The target is a manganese transport regulator from Eggerthellaceae.

Target sequence: MGGRESSEDYLEAILVIRRLRGSCRNVDIAERMGVAKPSVTKALGNLARRGLAEVVGRDVRLTEEGGRLAEATLDKHRFFERLLVESGVDAETASAEACRMEHCLSEDSYRRFAAYLGSRRDEGDGG

Starting binder sequence: SREEMERLNEMLDFIAEKFPGFQELIIDLEGLDSDEMISILKGLEEGEDEEELYERLRKLINDFKEEVGMDGITEEDIKEVFEVMKEFVREN

Folding the sequences together gives this model.
Amino acid sequence: MGGRESSEDYLEAILVIRRLRGSCRNVDIAERMGVAKPSVTKALGNLARRGLAEVVGRDVRLTEEGGRLAEATLDKHRFFERLLVESGVDAETASAEACRMEHCLSEDSYRRFAAYLGSRRDEGDGG
Amino acid sequence: SREEMERLNEMLDFIAEKFPGFQELIIDLEGLDSDEMISILKGLEEGEDEEELYERLRKLINDFKEEVGMDGITEEDIKEVFEVMKEFVREN
Repeated sequence: MGGRESSEDYLEAILVIRRLRGSCRNVDIAERMGVAKPSVTKALGNLARRGLAEVVGRDVRLTEEGGRLAEATLDKHRFFERLLVESGVDAETASAEACRMEHCLSEDSYRRFAAYLGSRRDEGDGG
Repeated sequence: SREEMERLNEMLDFIAEKFPGFQELIIDLEGLDSDEMISILKGLEEGEDEEELYERLRKLINDFKEEVGMDGITEEDIKEVFEVMKEFVREN
């Protein structure tokens, strides 16, 4: 990992921006992620070479594979965010910490952790 | 200013239309310092020395390429971008 923001963070940002605005420019990504435009340029170049994002005109778009990765990352974010809010963490803090948490687990560990928590919540609520 | 940014965006759209398959060029141009690009554009509109404006563009792009560690934009590409910028000014 070369930087603090992973390629997954950029893919998630692109997905969310496009859902909110219908389009996505370099500056939109920079503003949303709190990073400088040169950092976004470097990330977009990397994503494009990996076949995860593309630029059409000046519009940043996700490829089919990039979209799948972006969706998976957003799902993890929402999972951790919900758990933090349910634990009493305020929404703003929960969102920021969920963003960091989504990178702490391997996919296998995340899947197992999420399944475990789902079964315990069902037992507790049912109880 | 808002008007200056709109003018810059119009020029960038014009350039993107001339190089539709060159994603690295467009990505780099989008990342360049807006104030300097606006200054170069205004210089072209006011008839300033074209060789000086070209050197400013060349320096801007090459400094940016060093900063981000990207390549794939050649000196010939920079010359073509400059010619397209001049074309934009003549047509708009």

All structures and outcomes here are computed predictions, unverified by experiment.

## Variant 1

What does p.Asn9Phe/p.Leu12Lys/p.Asp13Ser/p.Glu30Asp do to the starting binder?

It ranks far lower, with no reliable pose, so the starting binder remains the template, the best design so far. All four original residues, in helices 1 and 2, meet target Arg58: Asn9 through hydrogen bonds, Leu12 through packing, and Asp13 and Glu30 through salt bridges. Removing an acid and adding a lysine probably makes this site less welcoming to arginine.

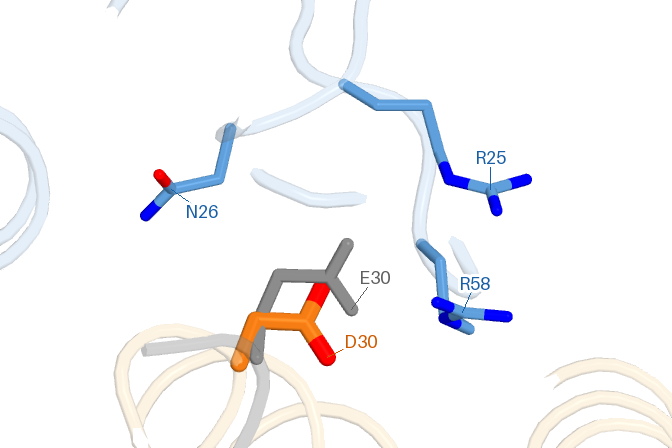
Binder p.Glu30Asp on the template's pose near target Arg25, Asn26 and Arg58, with the old side chain gray, the new orange and the target blue. The close-ups each come from a single predicted structure, whose polar contacts are dashed; the description keeps to bonds found in a majority of the models.

## Variant 2

How does the binder respond to p.Ile27Leu/p.Gly31Pro in helix 2?

The result is a predicted loss with no dependable pose, and the template stays. Binder Ile27 rests against target Thr41, Leu44 and Val55, while Gly31 grazes Asn26, Lys37 and Thr41. Leucine's different branching may fit poorly, or proline may distort the helix.

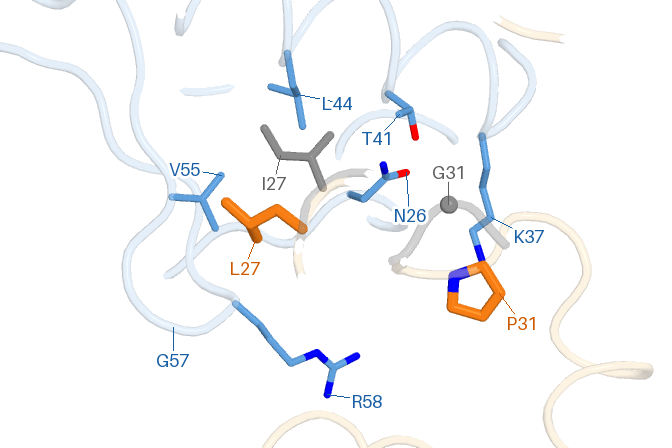
Binder p.Ile27Leu/p.Gly31Pro on the template's pose, near target Lys37, Thr41, Leu44 and Val55.

## Variant 3

What follows from p.Ser34Thr/p.Glu80Arg, in helices 3 and 5?

The modelled interface improves greatly, and this variant becomes the template. Binder Ser34 only brushed target Lys37, whereas Thr34 hydrogen-bonds to it, perhaps because the added methyl group helps orient the hydroxyl. Position 80 has no lasting target contact before or after, but its charge reversal could also contribute.

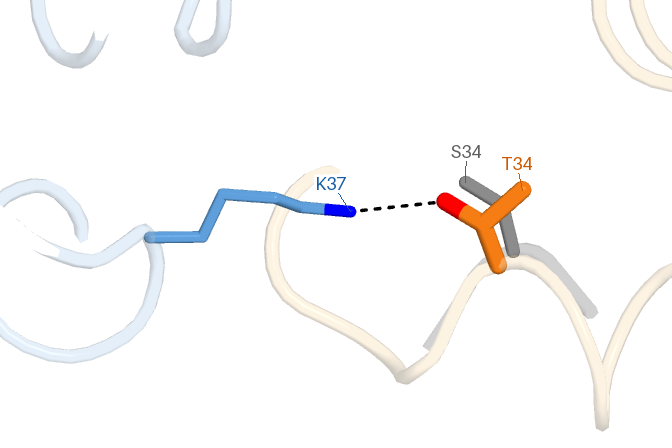
Binder p.Ser34Thr with target Lys37.

## Variant 4

Where does p.Asn9Glu/p.Met70Phe rank?

It ranks far lower, cannot be placed confidently and is dropped. In the template, binder Asn9 hydrogen-bonds to target Arg25 and Arg58, and loop residue Met70 lightly touches Thr41, Gly45 and Arg49. Glutamate should suit the arginines, so a rigid ring crowding position 70 is the likelier, though unproven, cause.

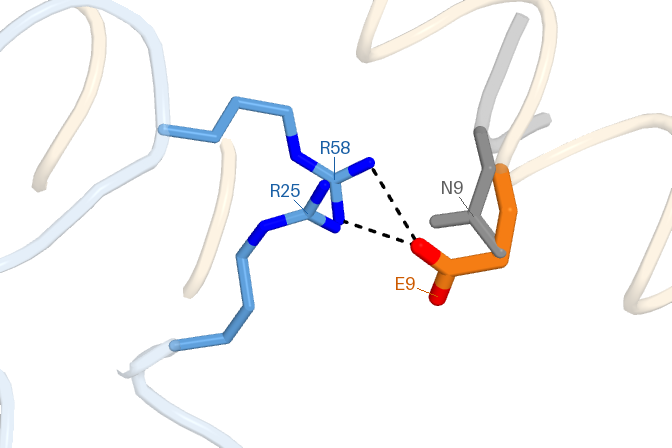
Binder p.Asn9Glu with target Arg25 and Arg58.

## Variant 5

What is the effect of p.Asn9Trp/p.Asp13Gln/p.Thr34Trp/p.Met70Gln?

This is expected to be a much weaker binder, with no trustworthy pose, and the template holds. Bulky tryptophans replace the small residues that hydrogen-bond to the target's arginines and Lys37, while neutral Gln13 cannot form a salt bridge with target Arg58. Any of these changes, or Gln70 in the loop, could contribute.

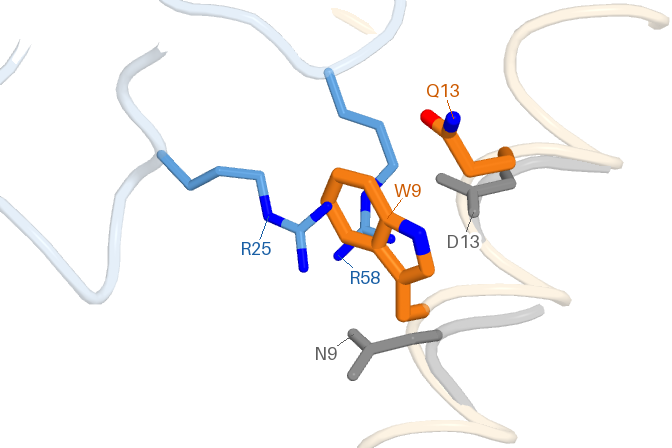
Binder p.Asn9Trp/p.Asp13Gln on the template's pose, near target Arg25 and Arg58.

## Variant 6

How does p.Asn9Glu/p.Met37Leu compare with the template?

It ranks about level and is not adopted. Binder Glu9 forms salt bridges with target Arg25 and Arg58 and keeps the backbone hydrogen bond to Arg58, while binder position 37, in helix 3, makes no stable contact either way. Glutamate thus appears tolerated, which points toward Phe70 as the difficulty in variant 4.

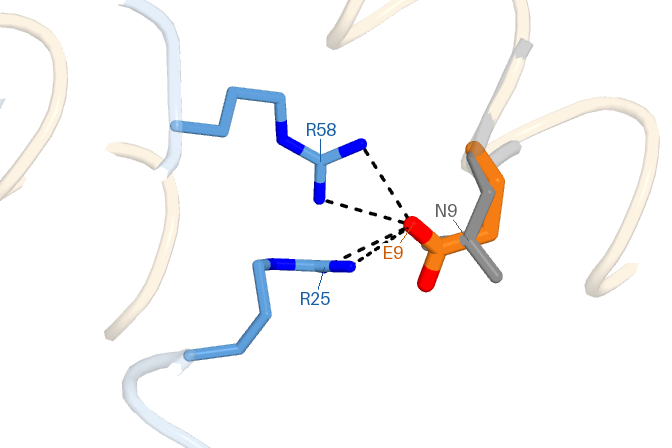
Binder p.Asn9Glu beside target Arg25 and Arg58.

## Variant 7

What happens with p.Ala16Lys/p.Ile27Tyr?

The modelled interface deteriorates sharply, leaving no reliable pose, and the template is unchanged. Binder Ala16, in helix 1, sits against target Gly57 and Arg58, where lysine would add both length and like charge. Tyrosine may also be too large for Ile27's place against target Thr41, Leu44 and Val55.

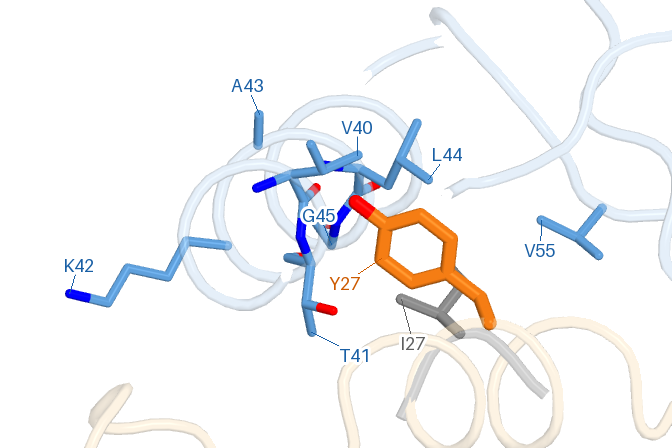
Binder p.Ile27Tyr on the template's pose, near target Thr41, Leu44 and Val55.

## Variant 8

How does p.Asp13Glu/p.Ile27Gln fare?

It is predicted to bind far more weakly, has no convincing pose and is set aside. Binder Glu13 retains the charge that pairs with target Arg58, although its reach is longer. Gln27 brings a polar amide to the largely nonpolar patch around target Leu44 and Val55, plausibly the greater disturbance.

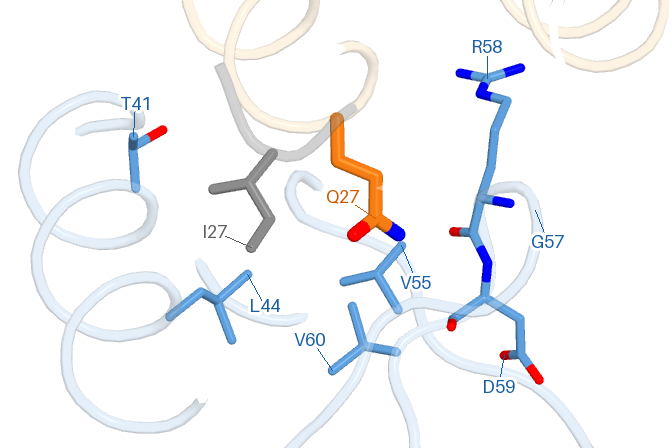
Binder p.Ile27Gln on the template's pose, near target Thr41, Leu44 and Val55.

## Variant 9

What comes of p.Ile26Thr/p.Glu30Asn in helix 2?

A large predicted loss follows, the pose is uncertain, and the template stands. Binder Ile26 lies against target Val55 and Arg58, and threonine offers less nonpolar surface. Asn30 lacks the charge behind Glu30's salt bridge to target Arg58, so packing and charge pairing may both suffer.

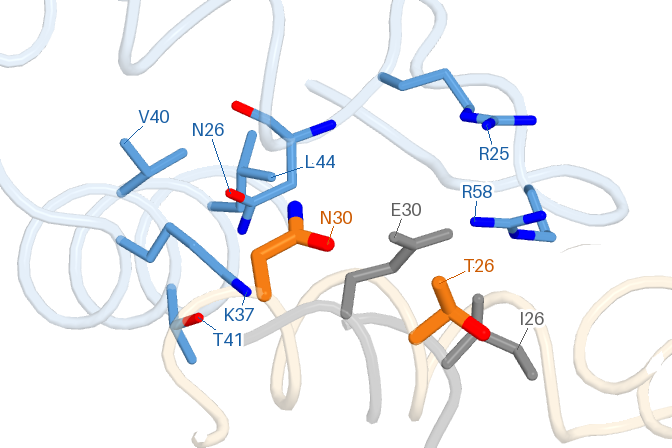
Binder p.Ile26Thr/p.Glu30Asn on the template's pose, near target Asn26, Lys37 and Arg58.

## Variant 10

What does p.Asn9Glu/p.Phe22Arg/p.Phe64Leu/p.Met70Phe do?

It ranks higher and becomes the template. Binder Glu9 again forms salt bridges with target Arg25 and Arg58, and Phe70 packs against Thr41 and Arg49, which Met70 only skimmed. In helix 4, Leu64 keeps Phe64's contact with target Pro38 but gives up Thr41. Loop position 22 has no persistent target contact before or after.

Glu9 and Phe70 together ranked far lower in variant 4, so context matters. The smaller Leu64 may make room for Phe70, though a role for Arg22 cannot be excluded.

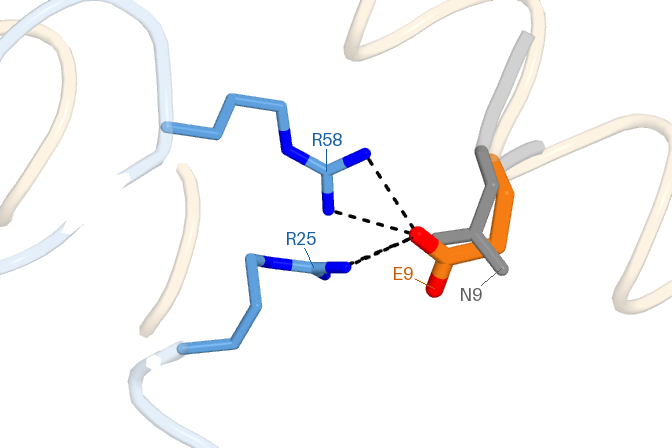
Binder p.Asn9Glu shown with target Arg25 and Arg58.

## Variant 11

How does the new template respond to p.Glu30Tyr/p.Val68Gly?

The variant ranks far lower, without a dependable pose, and is discarded. Binder Glu30 forms salt bridges with target Arg25 and Arg58, which tyrosine cannot reproduce. Glycine removes the side chain that Val68 sets against target Pro38, Thr41 and Lys42, and may also loosen helix 4.

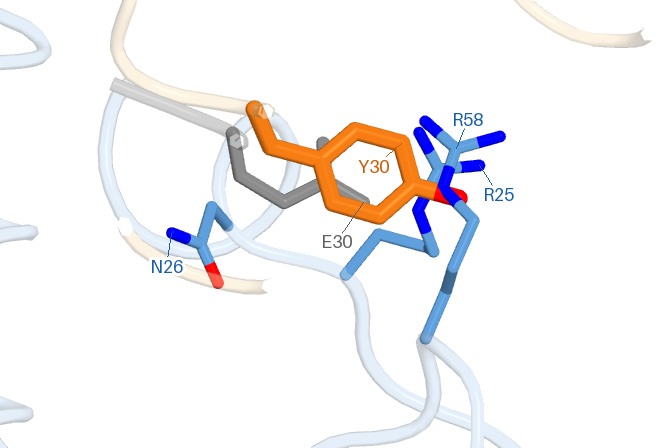
Binder p.Glu30Tyr on the template's pose, near target Arg25, Asn26 and Arg58.

## Variant 12

What results from p.Gly31Tyr/p.Phe70Leu?

A much weaker binder is expected, no clear pose emerges, and the template stays. Binder Gly31 lies just beside target Lys37 and Thr41, probably with little space for a ring. Leu70 also replaces the ring that meets target Thr41 and Arg49, and the two effects cannot be separated.

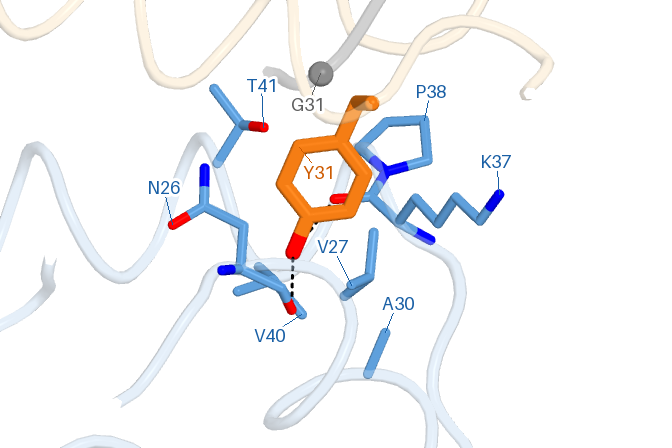
Binder p.Gly31Tyr near target Asn26, Lys37 and Thr41.

## Variant 13

Where does p.Glu9Ser/p.Asp28Asn rank?

The ranking is essentially unchanged, so the template is kept. Binder Ser9 hydrogen-bonds to target Arg58 but lacks Glu9's salt bridges, and Glu30 also loses its bridge to target Arg25. Position 28, in helix 2, grazes target Thr41 either way. Charge at position 9 seems dispensable.

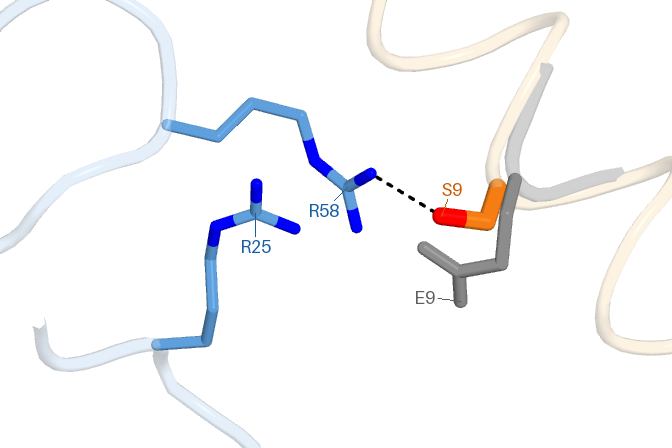
Binder p.Glu9Ser with target Arg25 and Arg58.

## Variant 14

What is the effect of p.Asp13Ser/p.Asp28Ser?

It is predicted to bind about as tightly as the template and is not carried forward. Binder Ser13 replaces the salt bridge to target Arg58 with a hydrogen bond, and Ser28 still only brushes Thr41. Binder Ile26 loses its packing against target Val55 and Arg58. Glu9 and Glu30 may supply enough negative charge without Asp13.

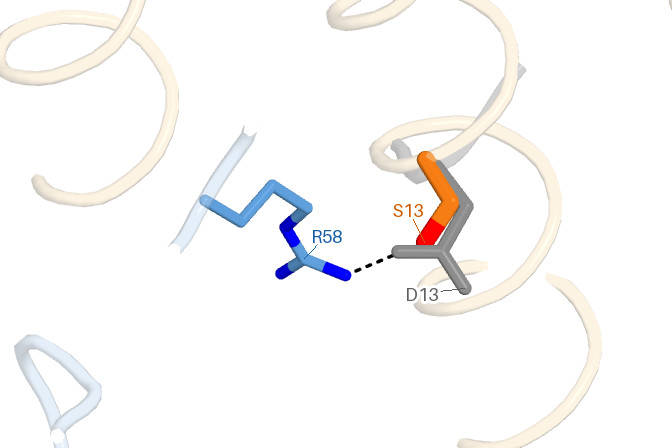
Binder p.Asp13Ser with target Arg58.

## Variant 15

How does p.Phe14Tyr/p.Phe70Asn fare?

It brings a predicted gain and becomes the template. Binder Asn70 trades the ring's packing for a hydrogen bond to the backbone of target Thr41, while Leu64 loses contact with Pro38 and Val68 with Thr41. Position 14, in helix 1, has no steady target contact in either form. The new bond may outweigh the lost packing, though Tyr14 could help indirectly.

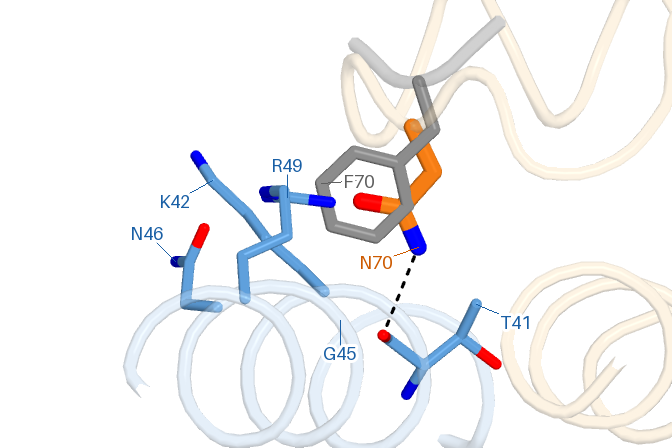
Binder p.Phe70Asn near target Thr41, Gly45 and Arg49.

## Variant 16

What happens with p.Glu30Asp/p.Val68Glu?

The modelled interface deteriorates, and the template is retained. Binder Asp30 preserves Glu30's contacts with target Asn26, Lys37 and Arg58, and Asp13 gains a salt bridge to Arg25. However, Glu68 only skims target Thr41 and Lys42, whereas Val68 packed against Pro38 and Lys42. Binder Glu67 also loses its Pro38 contact, and Asn70 its hydrogen bond, suggesting that the cost lies around position 68.

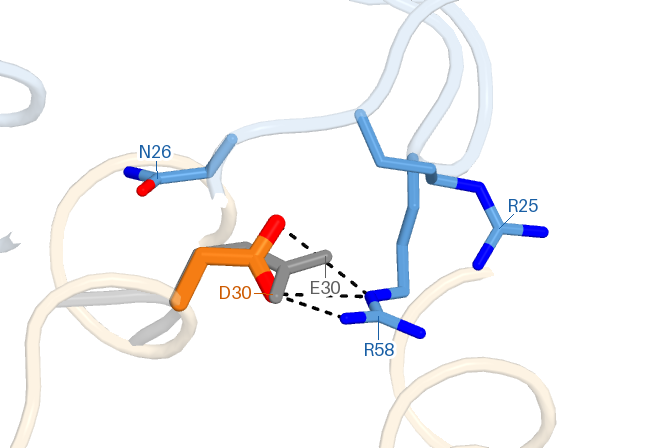
Binder p.Glu30Asp with target Arg25, Asn26 and Arg58.

## Variant 17

What follows from p.Ala16Arg/p.Gln23Leu/p.Gly31Ala/p.Asn70Asp?

It ranks far lower, lacks a reliable pose and is not adopted. Binder Arg16 would put bulk and positive charge beside target Arg58. Leu23, in helix 2, cannot make Gln23's hydrogen bond to the backbone of target Val55. Ala31 may crowd a close approach, and Asp70 lacks the amide that probably donates the bond to target Thr41. No single cause is isolated.

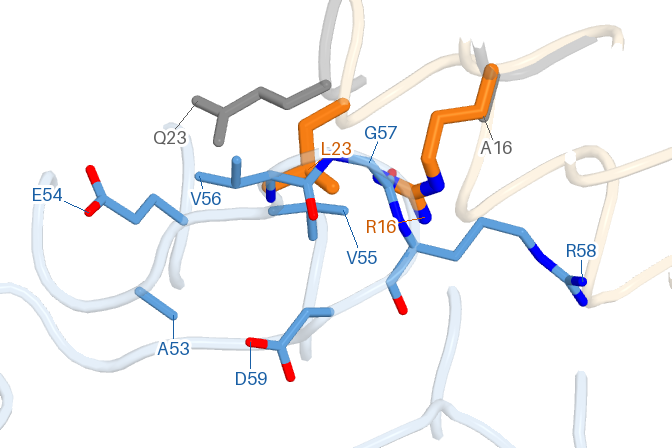
Binder p.Ala16Arg/p.Gln23Leu on the template's pose, near target Glu54, Val55, Gly57 and Arg58.

## The resulting design

The best design overall is variant 15, which ranks far higher than the starting binder and has a confidently modelled interface. It carries p.Asn9Glu/p.Phe14Tyr/p.Phe22Arg/p.Ser34Thr/p.Phe64Leu/p.Met70Asn/p.Glu80Arg.

Final binder sequence: SREEMERLEEMLDYIAEKFPGRQELIIDLEGLDTDEMISILKGLEEGEDEEELYERLRKLINDLKEEVGNDGITEEDIKRVFEVMKEFVREN

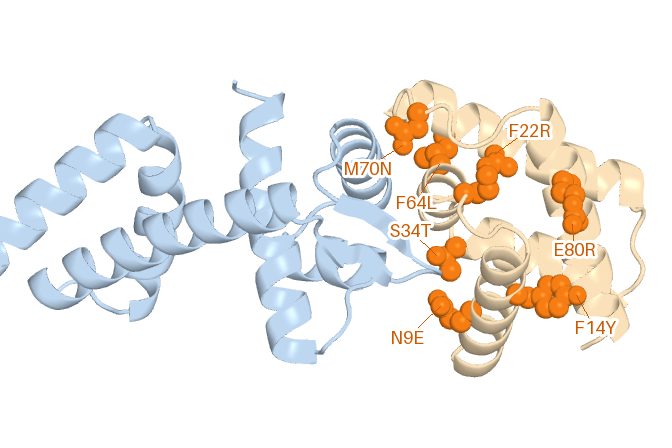
The final complex, with the target pale blue, the binder pale orange and side chains that differ from the start as orange spheres.

## What the target wants

Around target Arg58, the predictions favor acidic or small polar partners. Binder Glu9, Asp13 and Glu30 form salt bridges there, with Leu12 and Ala16 packing alongside. Serine is tolerated at either 9 or 13, while position 30 appears to need an acid.

Along the target's strand and neighboring helix, they favor binder Gln23 for its hydrogen bond to the Val55 backbone, Ile26 against Val55, and Ile27 against Thr41, Leu44, Gly45 and Val55. Near target Lys37, they favor glycine at binder position 31 and a hydrogen-bonding threonine at 34, joined by a backbone bond from Leu32. Binder Glu67 and a compact, nonpolar Val68 cover target Pro38, and Asn70 bonds to the Thr41 backbone.

The changes to avoid appear to be long basic residues at binder position 16, replacing Ile27 or Gly31, neutralizing position 30, glycine or glutamate at 68, and phenylalanine at both 64 and 70. Every substitution was tried in combination, so these preferences remain inferences.